Mutational analysis of a minibinder against a Mesorhizobium DUF2285 protein

The starting design is a 64-residue minibinder with two helices joined by a loop, and it cannot be placed on its target with any confidence. The target is a DUF2285 domain-containing protein from an unclassified Mesorhizobium, and the sequence used may be one domain of it. All structures and outcomes here are predictions, with no measured affinities behind them.

Target sequence: MKPGLLEEVPWSDDSMTVYDKENYTIYLQILDACADNATIEEMAELILGIDPALEPVRARNAVRSHIDRANWMVTTGSKHLFAG

Starting design: VSSRARRRLRLIRMLRRAERMAETARERLEELRNSDDPSEARIRRAEEFLEMLEEVAEELEEQI

This is the structural model for those sequences.
Amino acid sequence: MKPGLLEEVPWSDDSMTVYDKENYTIYLQILDACADNATIEEMAELILGIDPALEPVRARNAVRSHIDRANWMVTTGSKHLFAG
Amino acid sequence: VSSRARRRLRLIRMLRRAERMAETARERLEELRNSDDPSEARIRRAEEFLEMLEEVAEELEEQI
Repeated sequence: MKPGLLEEVPWSDDSMTVYDKENYTIYLQILDACADNATIEEMAELILGIDPALEPVRARNAVRSHIDRANWMVTTGSKHLFAG
Repeated sequence: VSSRARRRLRLIRMLRRAERMAETARERLEELRNSDDPSEARIRRAEEFLEMLEEVAEELEEQI
């Protein structure tokens, strides 16, 4: 896994986290890859730096948590940050 | 299409997404400032989010 990345993305419903600010480019890469129909294994290896053959559970967990946070940041989270 | 061209296109798509989000954030920030009961905390969070989006867009432009 690339330095500074976490398997479980820190979560806040009320604010951006330090992790969000430092890794927003990762979220954009994840969203772009999803739009291109990349597999979870491709995203884990190419974006997060996890070998999916060696660590298949960690790869899936990490990709899922980043997808969830990225989607929240783009949709529900941006509305909640503004609307309260 | 070369691998450099594909990388540039990906970076441009990411930049456009960040720009669209920043535009939405600016509109919502204006709505917050003009609301009947403006919240300083909500306004500060929206300003922080917008600043982050602008920094991300600048970083992407440098890579393109």

Each candidate is made from the running best and compared with it. Target residues are always labelled as such, and all other residues belong to the binder.

The first candidate, R to D at position 28, ranks higher than the starting design. The binder now adopts a defined pose, with D28 in the first helix lying against target F82. A short acidic side chain may suit the neighbourhood of target K79 better than a long basic one. This candidate becomes the running best.

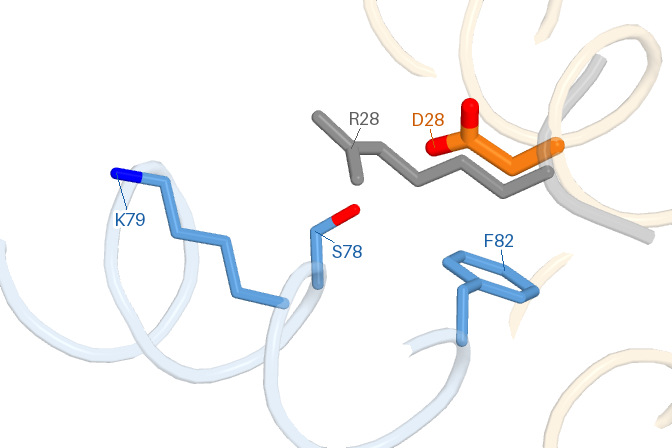
R to D at position 28 is shown with target S78, K79 and F82, with the old side chain gray, the new one orange and target residues blue. The close-ups each come from a single predicted structure, whose polar contacts are dashed; only those that persist from model to model count as bonds in the text.

Changing T to E at position 24 is predicted to be helpful, and the mutation is kept. Neither residue makes a lasting contact with the target, so the interface offers no direct explanation. Glutamate generally favors a helix more than threonine does and may steady the first helix.

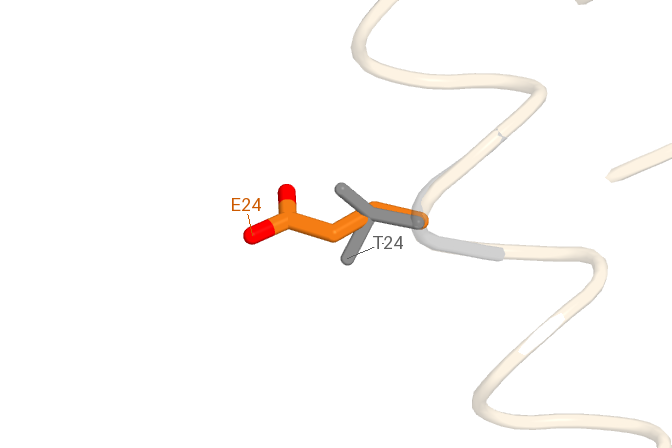
T to E at position 24 is shown, with no target residue near enough to draw.

V to K at position 56 is predicted to impair binding severely. V56, in the second helix, rests against target Y24, whereas the lysine variant has no reliable placement. A long, charged side chain is probably a poor substitute for a compact hydrophobic one beside this aromatic ring. The valine stays.

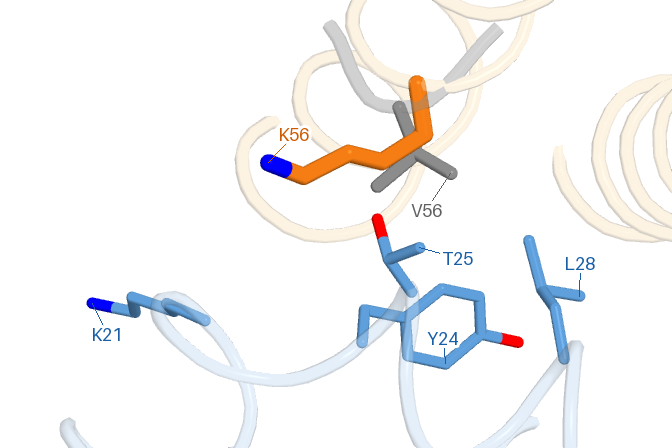
V to K at position 56 is shown with target K21, Y24, T25 and L28.

A candidate combining R to Q at position 10 with A to G at position 46 ranks higher. Position 10, in the first helix, only grazes target D32 with either residue. In the second helix, A46 sits against target F82, which the glycine hardly reaches, and E48 also stops packing against target K21. These thinner contacts do not explain the gain, and neither mutation can be credited alone. Both are carried forward.

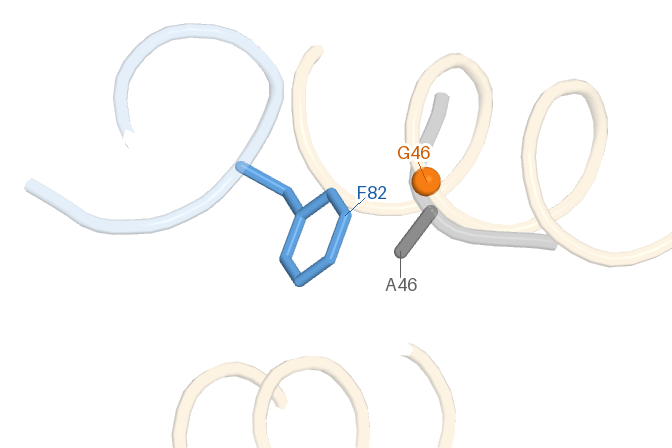
A to G at position 46 is shown with target F82.

Together, R to Y at position 17, L to I at position 32 and V to A at position 56 are predicted to be very harmful. R17 lies along target L28 and L31, but the tyrosine only brushes target L28 and V74. Alanine gives up most of the valine's contact with target Y24, while position 32 still meets target F82. Elsewhere, R42 gains a hydrogen bond to the backbone of target F82, and R45 loses its hold on target D14 and S15. Poorer nonpolar packing at positions 17 and 56 is a plausible cause, and the set is discarded.

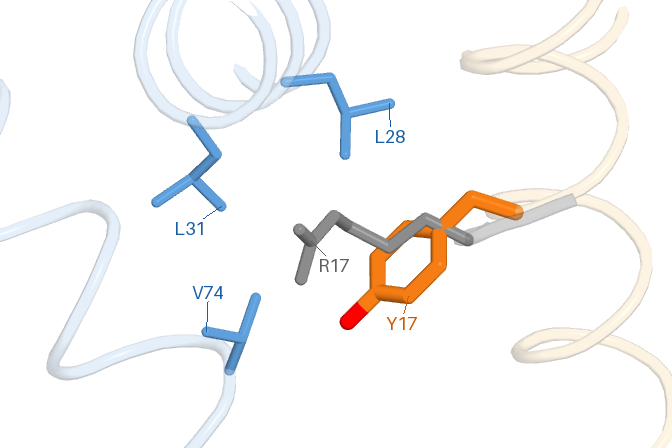
R to Y at position 17 is shown with target L28, L31 and V74.

The candidate with A to F at position 25, G to Y at position 46 and L to M at position 53 ranks far lower and is dropped. Both new rings contact target F82, as do R42 and R45, and the methionine keeps the leucine's contact with target Y24. However, D28 leaves target F82, M21 leaves target Y24, and R45 loses its hydrogen bond to the backbone of target D14. Added bulk around target F82 may displace the rest of the interface, although no mutation is isolated here.

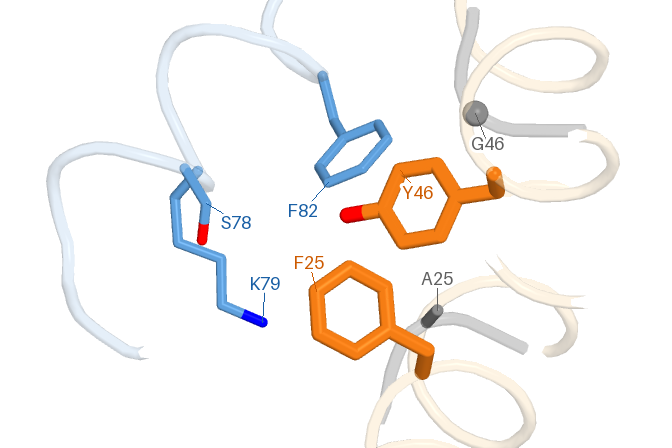
A to F at position 25 and G to Y at position 46 are shown with target S78, K79 and F82.

Q to K at position 10 is predicted to impair binding. Like the glutamine, the lysine makes only glancing contact with target D32, so its positive charge earns no salt bridge there. R13 does gain one with target D36, which leaves the decline unexplained by the contacts. Q10 is retained.

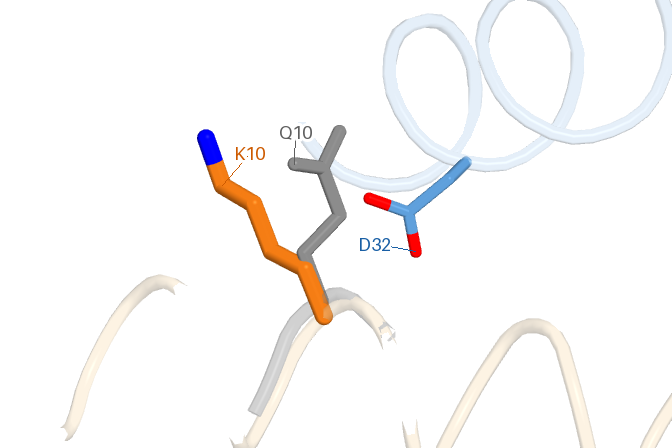
Q to K at position 10 is shown with target D32.

Combining R to K at position 42, R to Q at position 45 and E to G at position 59 is predicted to improve binding. K42 keeps the arginine's hydrogen bond to the backbone of target H80, adds one to that of target A83, and packs against target A83 and G84 in place of F82. Q45 preserves the contacts with target D14 and S15, and it also lies against target L81 and bonds to its backbone. G59 gives up a marginal contact with target T25. The smaller donors at positions 42 and 45 may fit the exposed target backbone better, but the gain belongs to the whole set, which enters the running best.

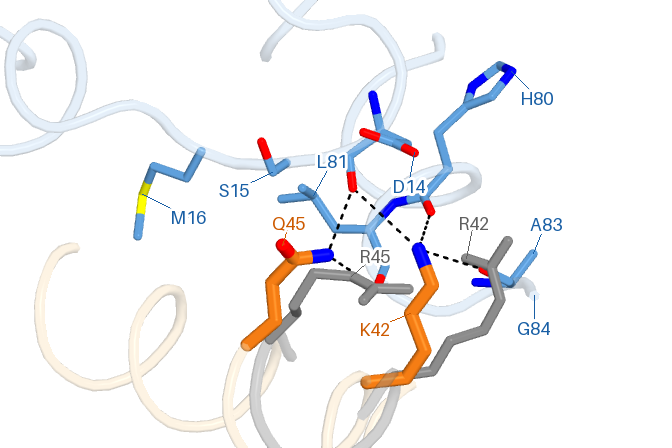
R to K at position 42 and R to Q at position 45 are shown with target D14, S15, M16, H80, L81, A83 and G84.

With R to K at position 13, the design ranks far lower. R13 forms a salt bridge with target D32, and the lysine pairs with both target D32 and D36, so the contacts do not account for the loss. The geometry of arginine's flat guanidinium group may matter in a way that charge alone cannot replace. R13 stays.

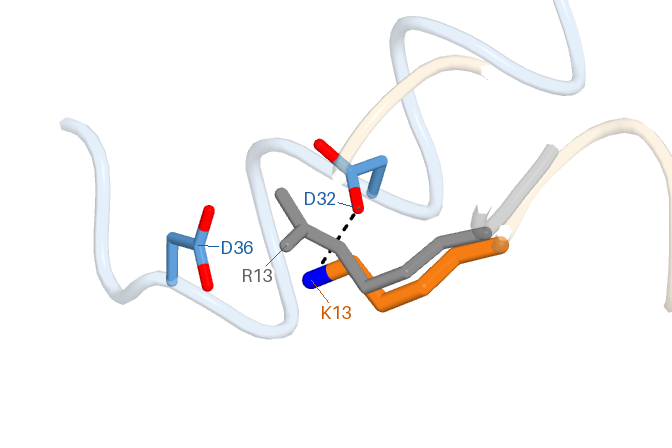
R to K at position 13 is shown with target D32 and D36.

E to A at position 30 is predicted to be harmless, leaving the rank about the same. This site in the first helix does not engage the target with either side chain, and the running best is unchanged.

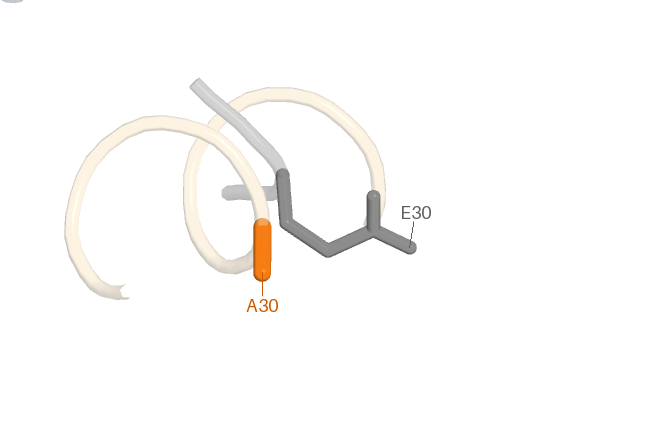
E to A at position 30 is shown, with no target residue within drawing range.

The mutation L to P at position 29 is predicted to be severely harmful and is not kept. L29 packs against target F82, and with proline the binder no longer settles into a dependable pose. Proline lacks both leucine's reach and the backbone NH that a helix uses for hydrogen bonding, so it probably removes the contact and distorts the first helix.

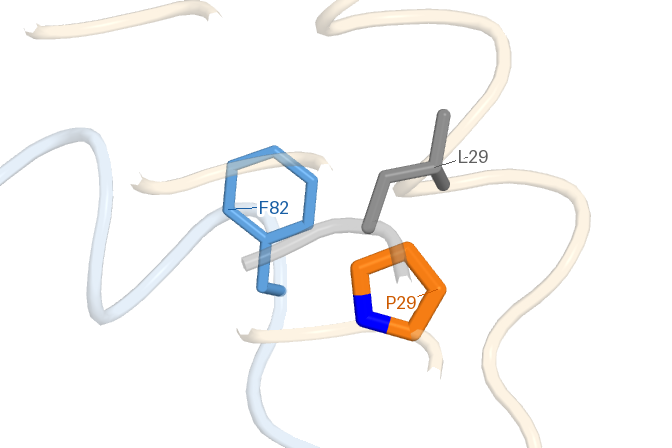
L to P at position 29 is shown with target F82, with the variant laid onto the earlier design's pose.

A candidate carrying Q to F at position 10, L to E at position 32 and Q to M at position 45 ranks far lower. In the running best, Q10 now forms a hydrogen bond with target D32, L32 skims target F82, and Q45 bonds to the backbone of target D14 and L81. The variant cannot be placed reliably. Losing side chains that donate hydrogen bonds and putting a charge near an aromatic ring could each contribute. None of these mutations is adopted.

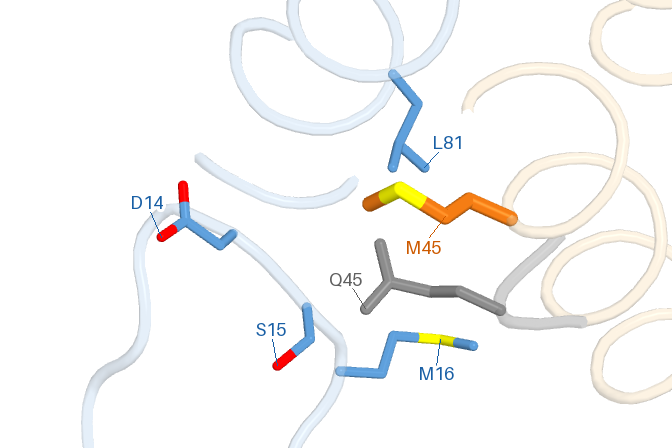
Q to M at position 45 is shown with target D14, S15, M16 and L81.

M to V at position 21, D to P at position 36 and E to D at position 48 are jointly predicted to be helpful. V21 keeps the methionine's contact with target V74 but not with target Y24. Position 36, in the loop, stays clear of the target, and D48 exchanges a salt bridge with target K21 for a faint contact with target M16. Elsewhere, R17 reaches target V74, D28 gains a hydrogen bond to target S78, K42 moves a backbone hydrogen bond from target H80 to L81, and F49 leaves target F82. A slight reseating of the binder or a stiffer loop could underlie the gain. All three mutations are carried forward.

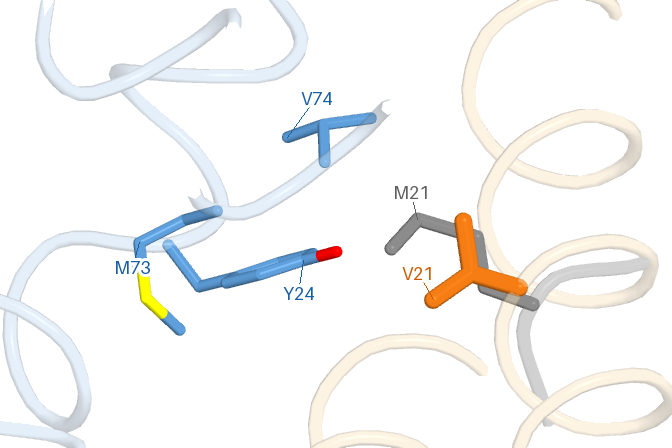
M to V at position 21 is shown with target Y24, M73 and V74.

A to R at position 18 is predicted to impair binding greatly. The alanine sits at the edge of contact with target L28, and the arginine variant has no well-defined pose. There is probably too little room for a large charged group beside this leucine, and A18 is retained.

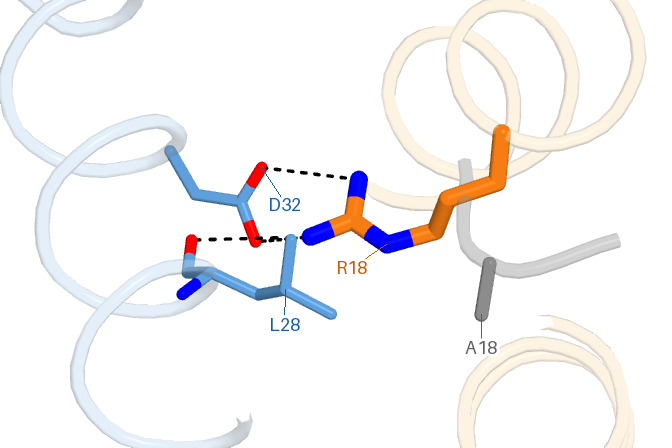
A to R at position 18 is shown with target L28 and D32.

After R to A at position 16, the rank is essentially unchanged. Neither residue has a stable partner on the target, which suggests that this arginine is dispensable for the interface. The mutation is not taken up.

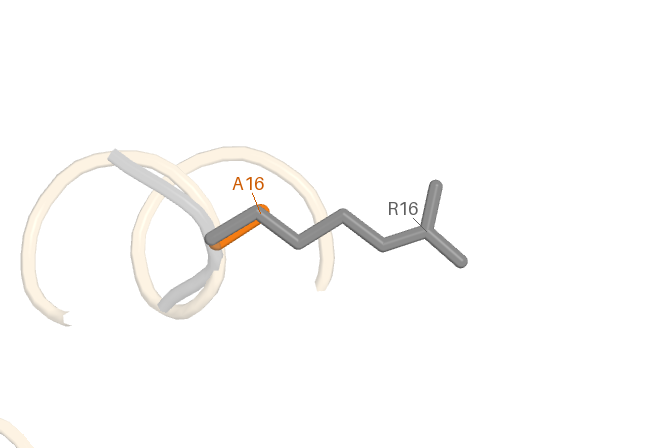
R to A at position 16 is shown, with no target residue close enough to include.

Pairing P to A at position 38 with V to I at position 56 gives a candidate that ranks lower. Position 38 lies in the loop, out of steady contact, and I56 meets target Y24 as the valine does. L32 and F49 regain packing with target F82, and K42 swaps a backbone hydrogen bond from target A83 to H80, while R17 loses target V74 and D28 loses its bond to target S78. Either the larger side chain or a looser loop might shift the binder in this way. Both mutations are set aside.

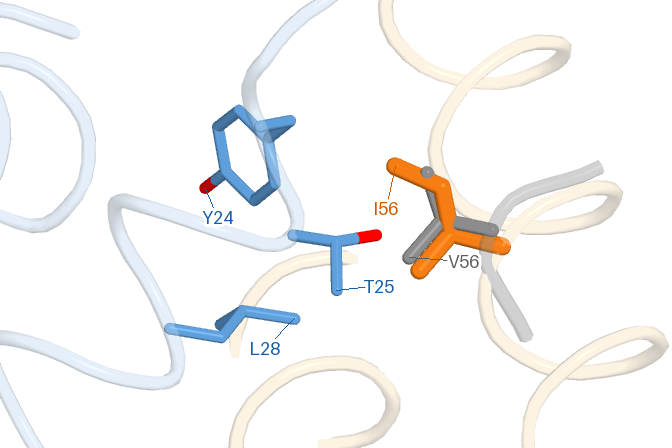
V to I at position 56 is shown with target Y24, T25 and L28.

R to K at position 33 is predicted to be neutral. Neither side chain holds a contact with the target, and the loss of the hydrogen bond from K42 to the backbone of target A83 has no evident cost. The running best keeps R33.

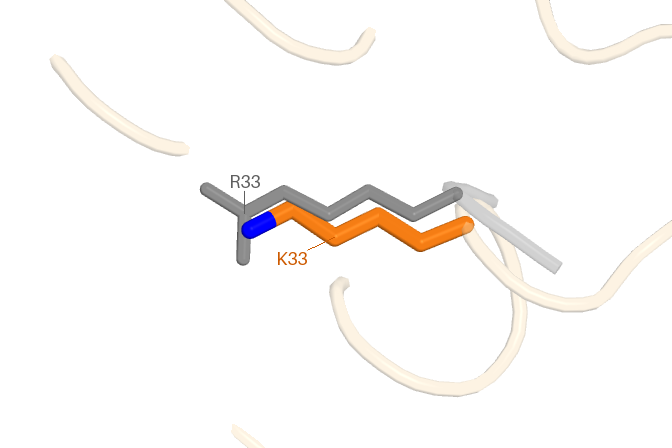
R to K at position 33 is shown, with no target residue near enough to appear.

The charge reversal E to R at position 27 ranks about level with the running best and is not adopted. Both residues lack a persistent target contact, so the sign of the charge seems to matter little here.

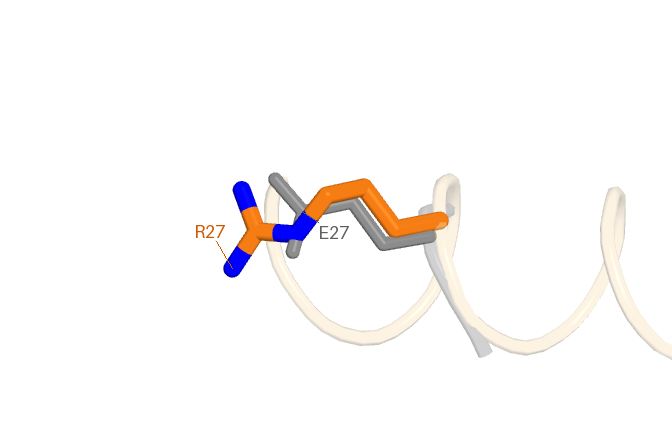
E to R at position 27 is shown, with the target too distant to draw.

E to R at position 51 is predicted to be harmless but brings no gain. This site in the second helix stays out of the interface. K42 loses its bond to the backbone of target A83 and Q45 its packing with target L81, with little effect on rank. E51 remains.

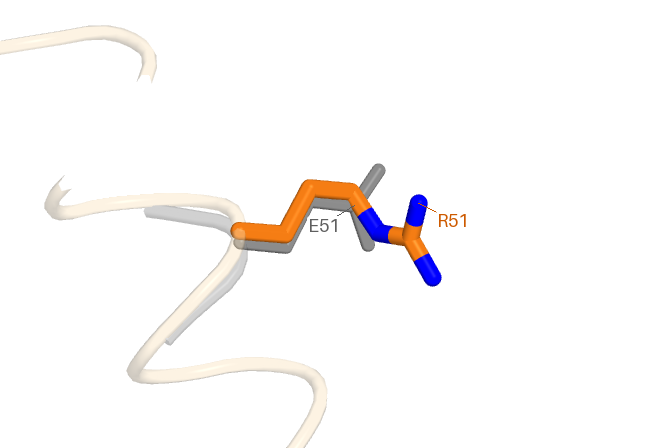
E to R at position 51 is shown, with no target residue close enough to draw.

The best design overall is the candidate that introduces V21, P36 and D48, and it inherits Q10, E24, D28, K42, Q45, G46 and G59 from earlier candidates. It ranks far higher than the starting design, and its interface is predicted with confidence.

Final design: VSSRARRRLQLIRMLRRAERVAEEAREDLEELRNSPDPSEAKIRQGEDFLEMLEEVAEGLEEQI

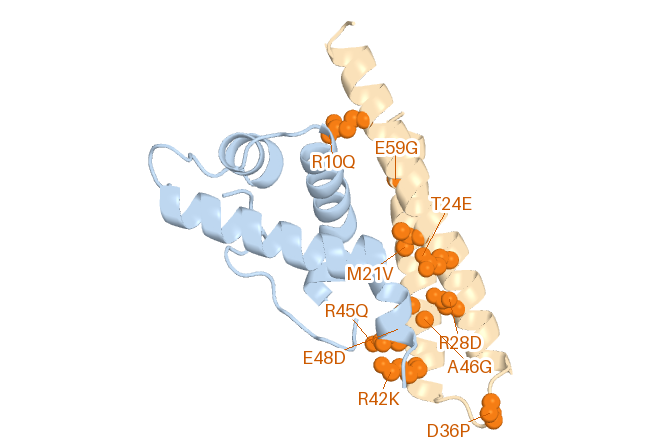
The final complex is shown with the target pale blue, the binder pale orange and the side chains that differ from the start as orange spheres.

The predictions favor a binder that covers the target's exposed nonpolar residues with closely fitting side chains. Target Y24 is met by F49, M52, L53 and V56, with F49 also reaching target M73, S78 and L81. Valine is preferred at position 56, since every candidate replacing it ranks lower, although only lysine is tried alone. Target F82 is met by A25, D28 and L29, and the aspartate also forms a hydrogen bond with target S78. M14 lies against target L28 and Q29, the long side chain of R17 spans target L28, L31 and V74, and the compact V21 adds to the contact with target V74.

Around this packing, the favored polar groups are an arginine at position 13 for the salt bridge with target D32, and hydrogen-bond donors such as K42 and Q45 for the target backbone around D14, L81 and A83. Positions 16, 27, 30, 33 and 51 tolerate the mutations tried. The predictions disfavor long basic side chains at positions 18 and 56, lysine at positions 10 and 13, and proline at position 29. More tentatively, because the evidence comes from combined mutations, they also disfavor aromatic rings at positions 17, 25 and 46 and the loss of the donor at position 45.